Client: What is the target, and where does the nanobody sit?

Consultant: It is a bacterial HigA-family antitoxin, the antidote protein of an addiction module. The site is a largely helical, aromatic-rich surface with adjoining loops. Every structure and effect on binding here is computed, not measured.

Client: These are the sequences, each numbered sequentially, without antibody numbering.

Target: MTAKRPSKSRVRMSHPGAILRDNFLKTHGLSVYRVAKEIGVPLPRLNDIILAKRGISAEMGVLLARYFGTSEDFFVNLQGDFDRRNAERALKVRLAAIRPVVCRRN

Starting nanobody: EVQLVESGGGLVQPGGSLRLSCAASDYISRFINIGWYRQAPGKGREFVAAIIGGDIAEYADSVKGRFTISRDNSKNTVYLQMNSLRAEDTAVYYCAARLRPGAPDKYWGQGTQVTVSS

Computed backbone of the complex, before any changes:
Amino acid sequence: MTAKRPSKSRVRMSHPGAILRDNFLKTHGLSVYRVAKEIGVPLPRLNDIILAKRGISAEMGVLLARYFGTSEDFFVNLQGDFDRRNAERALKVRLAAIRPVVCRRN
Amino acid sequence: EVQLVESGGGLVQPGGSLRLSCAASDYISRFINIGWYRQAPGKGREFVAAIIGGDIAEYADSVKGRFTISRDNSKNTVYLQMNSLRAEDTAVYYCAARLRPGAPDKYWGQGTQVTVSS
Repeated sequence: MTAKRPSKSRVRMSHPGAILRDNFLKTHGLSVYRVAKEIGVPLPRLNDIILAKRGISAEMGVLLARYFGTSEDFFVNLQGDFDRRNAERALKVRLAAIRPVVCRRN
Repeated sequence: EVQLVESGGGLVQPGGSLRLSCAASDYISRFINIGWYRQAPGKGREFVAAIIGGDIAEYADSVKGRFTISRDNSKNTVYLQMNSLRAEDTAVYYCAARLRPGAPDKYWGQGTQVTVSS
């Protein structure tokens, strides 16, 4: 390790895969292998989510929600919030140039 | 066998507050989730709030901003602070927990009545 890595500490800690790893797997002593086996998905698919290489799809989100006993949309919303925040950050200048439409009262 | 015992229910006026407690007979850190459901007369049980993933709180839309779930691991107790109570919050409130992921069994308390009435 030759140089300090750039850190976006606030943003990176919010990735859905990290939340799944830290709050759900590590907190409860669960391996990625065990979760993948028990919800019936390929291990590489779940592992890519944990490593933040892949987002949580609707299908994966429903399976994880059933498995962990969350609301059905918990994981899908977690992914959606992450994607929205990233898009807002990336589009900050473009969003400032867009004027909201004005709805007429009638 | 896991036992859950609710307390703190009662009669309160609209706009009032109550705090419910759920005492567990096992370490609550062992549960994959633990939280609250409610059942109004003539209706099915509906989700209210739960602690999931160790310390993440999840709420039904109808109670967001008014109710707060918390826990005290040293007392093996989960709390539901209910503020700005409305008549539609009137229900029997049940503590419920699941010990392991994927397990079909959910443990239920006996319930505590919350009545919001002028």

In the first round, CDR2 receives p.Ile52Val and p.Ile56Leu. Ile52 rests on target Phe24, Thr70 and Phe74, and Ile56 on target Asn23, Phe24 and Phe74. Do these replacements leave predicted binding intact?

Consultant: Yes, and they improve it, so this becomes the parent sequence, the best so far. Val52 keeps all three partners, while Leu56 keeps Asn23 and Phe24. Both remain hydrophobic and may fit the aromatic rings more comfortably, though neither can be credited alone.

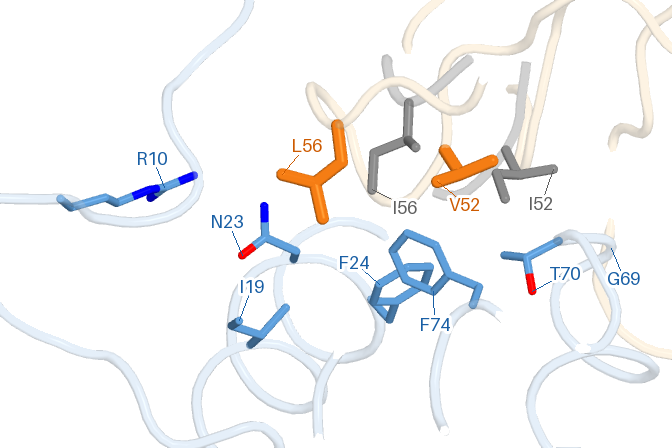
Replacements p.Ile52Val and p.Ile56Leu near target Asn23, Phe24, Thr70 and Phe74, with old side chains gray, new ones orange and target residues blue. These views use one predicted model apiece and draw its polar contacts as dashes; some don't hold up in repeat predictions, and the text doesn't count them.

Client: Next come p.Gly54Ala in CDR2 and p.Asp105Tyr in CDR3. Gly54 grazes target Asn23, Thr27 and His28; Asp105 has no lasting contact. How does this variant fare against the parent sequence?

Consultant: It is predicted to fare far worse, with no reliable placement on the target. The old contacts are too slight to explain that.

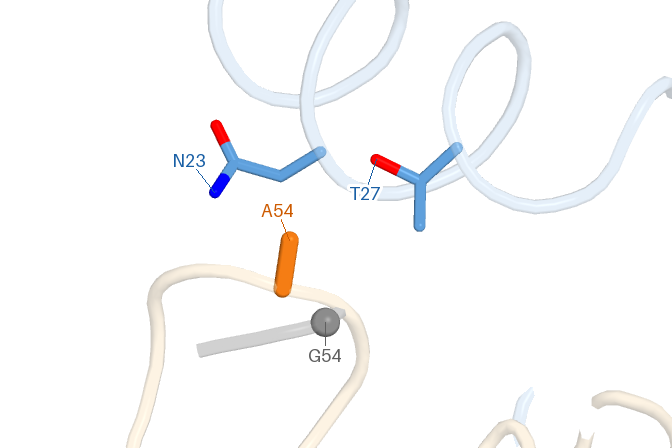
Replacement p.Gly54Ala, overlaid on the parent pose, near target Asn23 and Thr27.

Client: In CDR3, Arg98 brushes target Arg66 and Gly69, while Pro101 lies against target Leu30 and Tyr67. Explain what p.Arg98Asp with p.Pro101Tyr does to binding.

Consultant: The pair severely impairs predicted binding, leaving the pose uncertain. Proline both stiffens a loop and offers a compact nonpolar surface, which tyrosine may not reproduce. The charge reversal could also contribute.

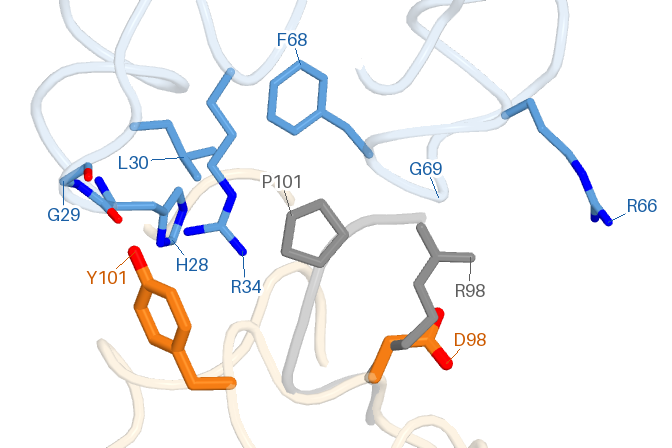
Replacements p.Arg98Asp and p.Pro101Tyr, overlaid on the parent pose, near target Leu30, Arg66 and Gly69.

Client: CDR2's Glu58 hydrogen-bonds to target Ser71, backbone included, touches Phe74 and sits near the similarly charged Asp73. Does p.Glu58Arg, together with p.Pro101Ile at the Leu30 and Tyr67 contact, leave binding intact?

Consultant: No, predicted binding suffers badly, and no convincing complex emerges. Arginine might seem to suit Asp73, but its side chain cannot accept hydrogen bonds as a carboxylate does. Losing the proline is another possible cause.

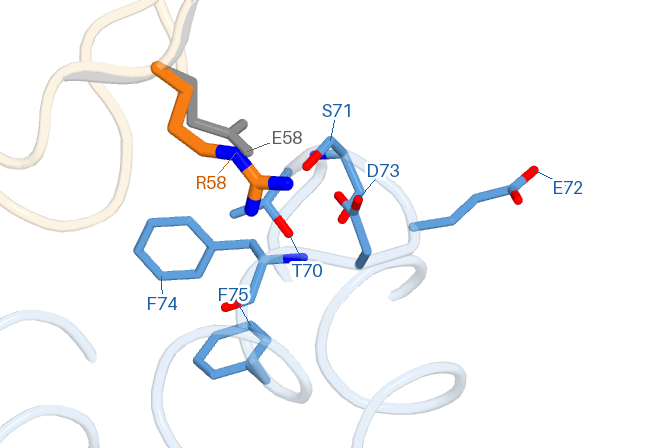
Replacement p.Glu58Arg, overlaid on the parent pose, near target Ser71, Asp73 and Phe74.

Client: The binder's Gly53 makes a backbone hydrogen bond to target Asn23, and Leu56 covers Asn23 and Phe24. How does p.Gly53Leu with p.Leu56His compare with the parent sequence?

Consultant: Far worse in the prediction, with no dependable pose. Leucine may crowd a turn that needs glycine, and the more polar histidine may suit Phe24 poorly.

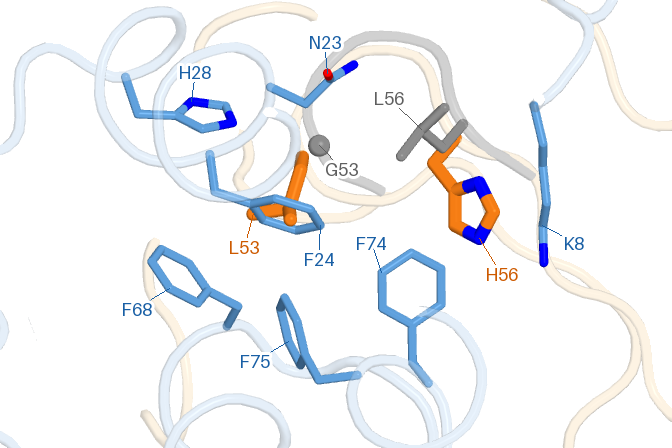
Replacements p.Gly53Leu and p.Leu56His, overlaid on the parent pose, near target Asn23, Phe24 and His28.

Client: In CDR1, Phe31 just reaches target His28, and Asn33 hydrogen-bonds to the backbone of target Phe68 and Gly69. What do p.Phe31Tyr and p.Asn33Tyr do?

Consultant: They sharply weaken predicted binding, and the nanobody finds no settled position. I suspect position 33, since a long aromatic side chain can hardly mimic a short amide meeting a backbone.

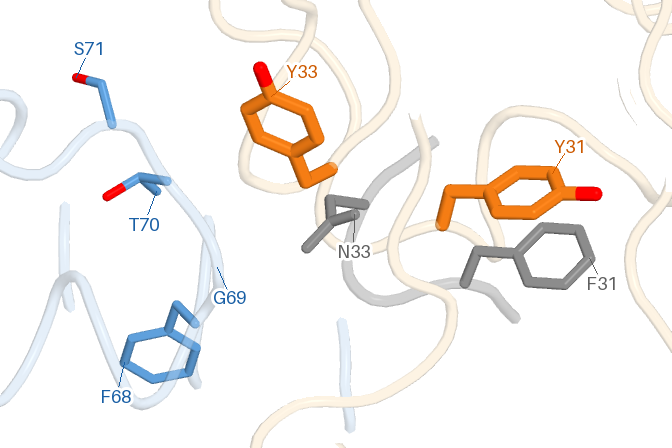
Replacements p.Phe31Tyr and p.Asn33Tyr near target Phe68 and Gly69.

Client: CDR1's Ile32 sits against target His28 and Phe68, and CDR3's Gly102 shares a backbone hydrogen bond with target Tyr67. Does binding survive p.Ile32Gly and p.Gly102Ala?

Consultant: No, it is predicted to be greatly impaired. Gly32 only skims His28, and Ala102 only skims Tyr67. The binder's Asn33 loses its bond to Phe68, although Pro101 gains contact with His28. Removing hydrophobic bulk and backbone bonds together probably loosens this side of the interface.

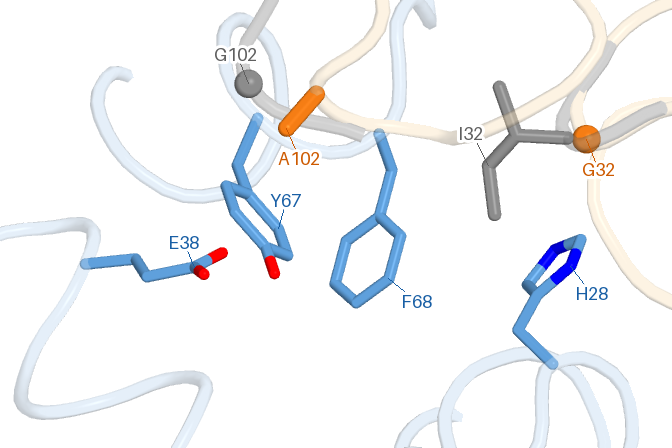
Replacements p.Ile32Gly and p.Gly102Ala near target His28, Tyr67 and Phe68.

Client: Now p.Ile32Val shortens the residue on target His28 and Phe68, while p.Val52Ile lengthens the one on target Phe24, Thr70 and Phe74. How does that variant fare?

Consultant: It is predicted to fare worse. The pose shifts: Val32 moves onto Phe74, and Ile52 merely brushes target Ser71. Isoleucine occupied the usual patch in the starting design, so its size alone seems an insufficient explanation, and the shorter residue 32 may matter.

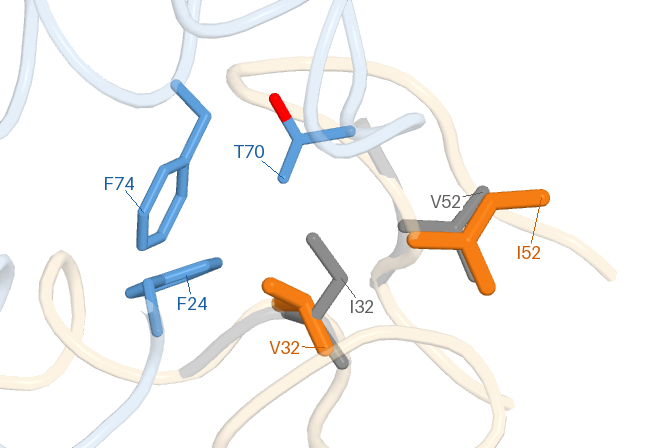
Replacements p.Ile32Val and p.Val52Ile, with the parent overlaid on the new pose, near target Phe24, Thr70 and Phe74.

Client: Gly54 lightly touches target Asn23, Thr27 and His28, and Glu58 bonds to target Ser71 beside Phe74 and Asp73. Explain the effect of p.Gly54Ala with p.Glu58Asp.

Consultant: They enhance predicted binding, and both enter the parent sequence. Ala54 nestles against Asn23 and Thr27 and bonds backbone to backbone with Asn23, while the binder's Gly53 and Asp55 lose their bonds to that residue. Asp58 keeps its Ser71 and Phe74 contacts but is no longer close to Asp73.

Leu56 regains Phe74, and framework Phe47 meets Ser71, though framework Asp61 now approaches Asp73. The added methyl and the shorter acid plausibly allow a snugger fit, but their shares cannot be separated.

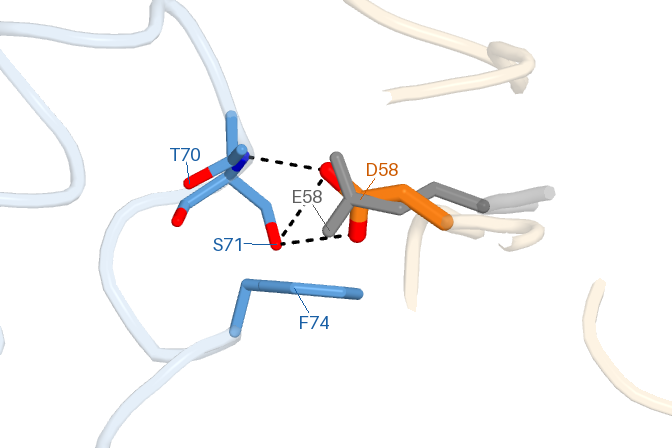
Replacement p.Glu58Asp near target Thr70, Ser71 and Phe74.

Client: With Ile32 on target His28 and Phe68, and Val52 on target Phe24, Thr70 and Phe74, do p.Ile32Leu and p.Val52Tyr leave binding intact?

Consultant: No, predicted binding falls steeply. Both keep their partners, and Tyr52 even adds a hydrogen bond to the backbone of target Ser71. However, Ala54 loses its hold on target Asn23 and Thr27. The large ring may prop CDR2 away from that helix, though Leu32 is not cleared.

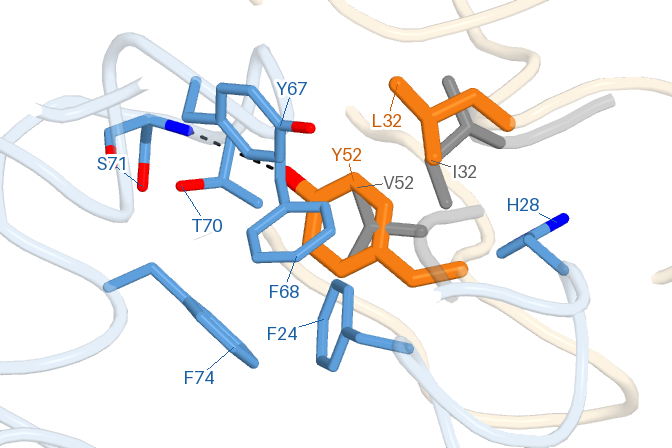
Replacements p.Ile32Leu and p.Val52Tyr near target Phe24, His28, Phe68, Ser71 and Phe74.

Client: Neither Ala103 nor Asp105 in CDR3 touches the target consistently. How does p.Ala103Gly with p.Asp105Tyr compare with the parent sequence?

Consultant: They are predicted to fare about equally, and the parent stays. Neither new residue makes a stable contact, which probably explains the indifference. Both replacements from the second round have now been tolerated in other company, so that result may reflect their combination or context.

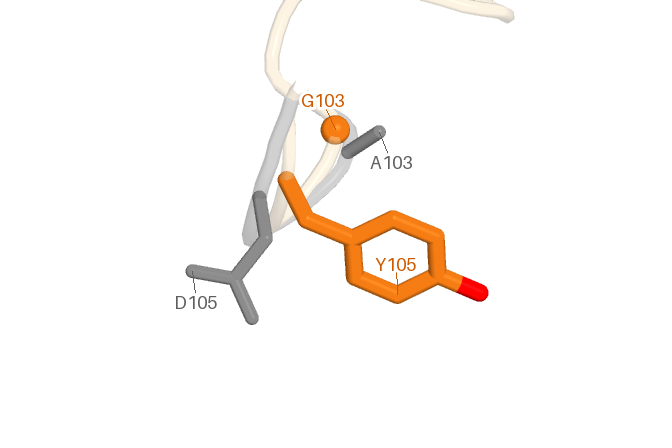
Replacements p.Ala103Gly and p.Asp105Tyr, with no target residue near enough to draw.

Client: Phe31 grazes target His28, while Asp58 bonds to target Ser71 and touches Phe74. What do p.Phe31Ile and p.Asp58Phe do to binding?

Consultant: They impair it heavily in the prediction, which gives no trustworthy pose. Phenylalanine cannot form the side-chain hydrogen bonds to Ser71, making it the likelier cause.

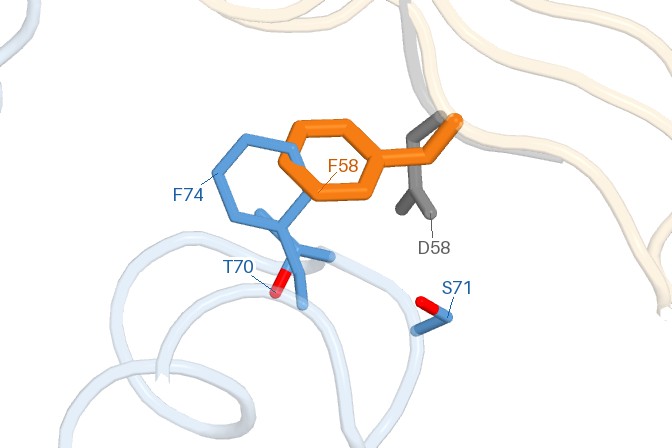
Replacement p.Asp58Phe, overlaid on the parent pose, near target Thr70, Ser71 and Phe74.

Client: CDR1's Ser29 brushes target His28, and Asn33 bonds to the backbone of target Phe68 and Gly69. Is binding preserved with p.Ser29Leu and p.Asn33Tyr?

Consultant: No, it is predicted to be much weaker. Leu29 finds no regular partner, Tyr33 leans on Gly69 without either hydrogen bond, and Pro101 leaves target Leu30. Both variants carrying Tyr33 do badly, suggesting that the amide matters.

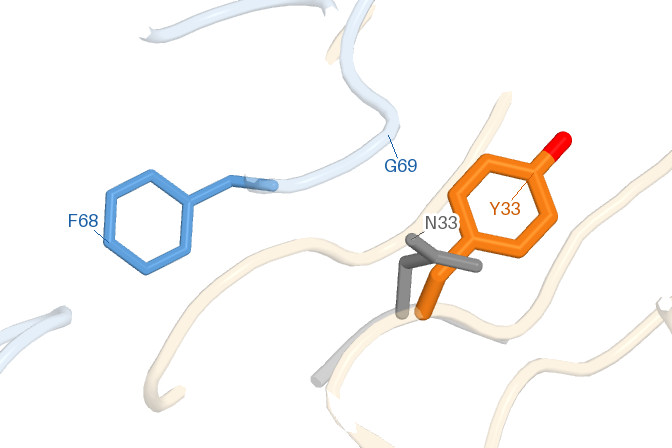
Replacement p.Asn33Tyr near target Phe68 and Gly69.

Client: Next, p.Ser29Asn changes that light contact with target His28, and p.Asp58Glu lengthens the acid on target Ser71 and Phe74. How does this fare?

Consultant: Far worse than the parent sequence, by prediction. Asn29 still only grazes His28. Glu58 keeps the Ser71 bonds but comes near target Asp73 again. The pose shifts, taking Phe47 off Ser71 and Asp61 away from Asp73. This fits a preference for the shorter acid, although Asn29 may contribute.

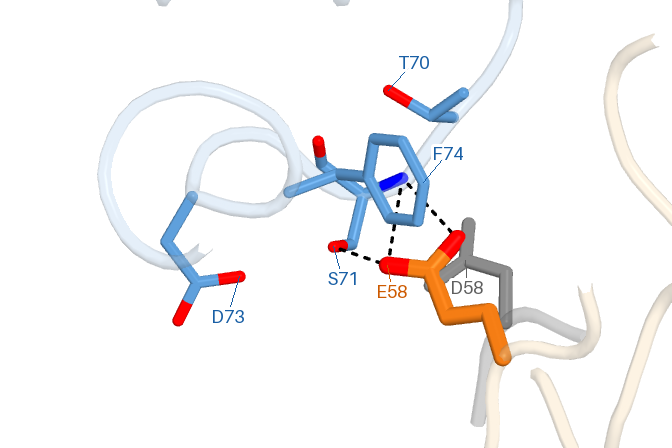
Replacement p.Asp58Glu near target Ser71, Asp73 and Phe74.

Client: Gly53 now lightly touches target Asn23, Phe24 and His28, and Asp58 holds target Ser71 beside Phe74. Explain what p.Gly53Ala with p.Asp58Tyr does.

Consultant: It greatly impairs predicted binding, with no credible docking arrangement. A ring again displaces the acid, probably sacrificing the Ser71 bonds, and even a methyl might crowd position 53.

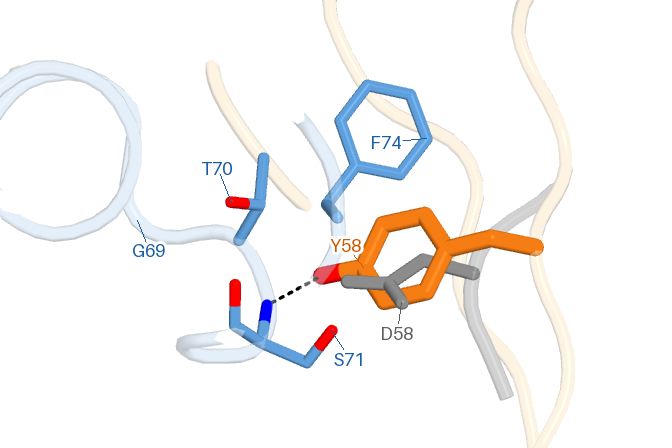
Replacement p.Asp58Tyr, overlaid on the parent pose, near target Thr70, Ser71 and Phe74.

Client: Phe31 skims target His28, and CDR2's Ala57 skims target Phe74. Do p.Phe31Ile and p.Ala57Asp leave binding intact?

Consultant: Yes, predicted binding is essentially untouched, so the parent stays. Ile31 remains peripheral, which further implicates Phe58 in the earlier pairing. Asp57 forms a salt bridge with target Lys8 and a backbone hydrogen bond to target Arg12. Leu56 reaches target Val11, while the binder's Arg71 nears the positively charged target Arg5. That repulsion, or flexibility in the target's N-terminal stretch, may offset the gains.

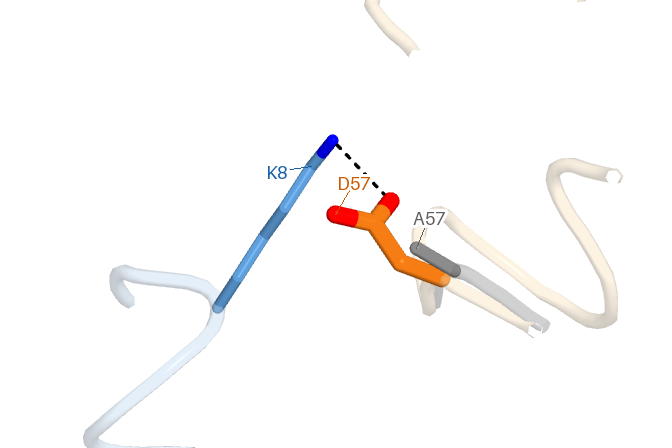
Replacement p.Ala57Asp near target Lys8.

Client: Which design is best overall?

Consultant: The one carrying p.Ile52Val, p.Gly54Ala, p.Ile56Leu and p.Glu58Asp, all in CDR2. It is predicted to bind far better than the start, with moderate confidence in the modelled interface.

Final sequence: EVQLVESGGGLVQPGGSLRLSCAASDYISRFINIGWYRQAPGKGREFVAAIVGADLADYADSVKGRFTISRDNSKNTVYLQMNSLRAEDTAVYYCAARLRPGAPDKYWGQGTQVTVSS

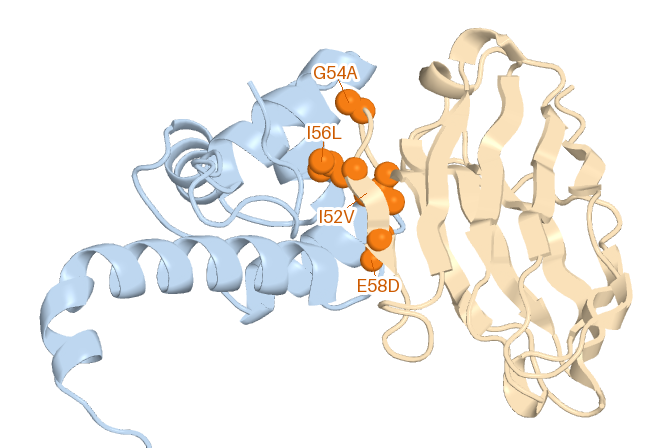
The whole final complex, with the target pale blue, the binder pale orange and side chains differing from the start as orange spheres.

Client: So what does this target want from a binder?

Consultant: The predictions favor modest aliphatic side chains on its aromatic surface: Val52 and Leu56 on target Phe24 and Phe74, Ile32 on target His28 and Phe68, and Ala54 against target Asn23 and Thr27. Pro101 covers target Leu30, Tyr67 and Phe68. Short polar residues suit the target's loop, with Asn33 bonding to the Phe68 and Gly69 backbone, and Asp58 to Ser71.

They disfavor aromatic rings at binder positions 33, 52 and 58, a longer charged residue at 58, trimming Ile32, and replacing Gly53, Pro101 or Gly102. Since replacements come in pairs, each preference is an inference. Positions 31, 57, 103 and 105 look more forgiving, and extra contacts do not by themselves improve predicted binding.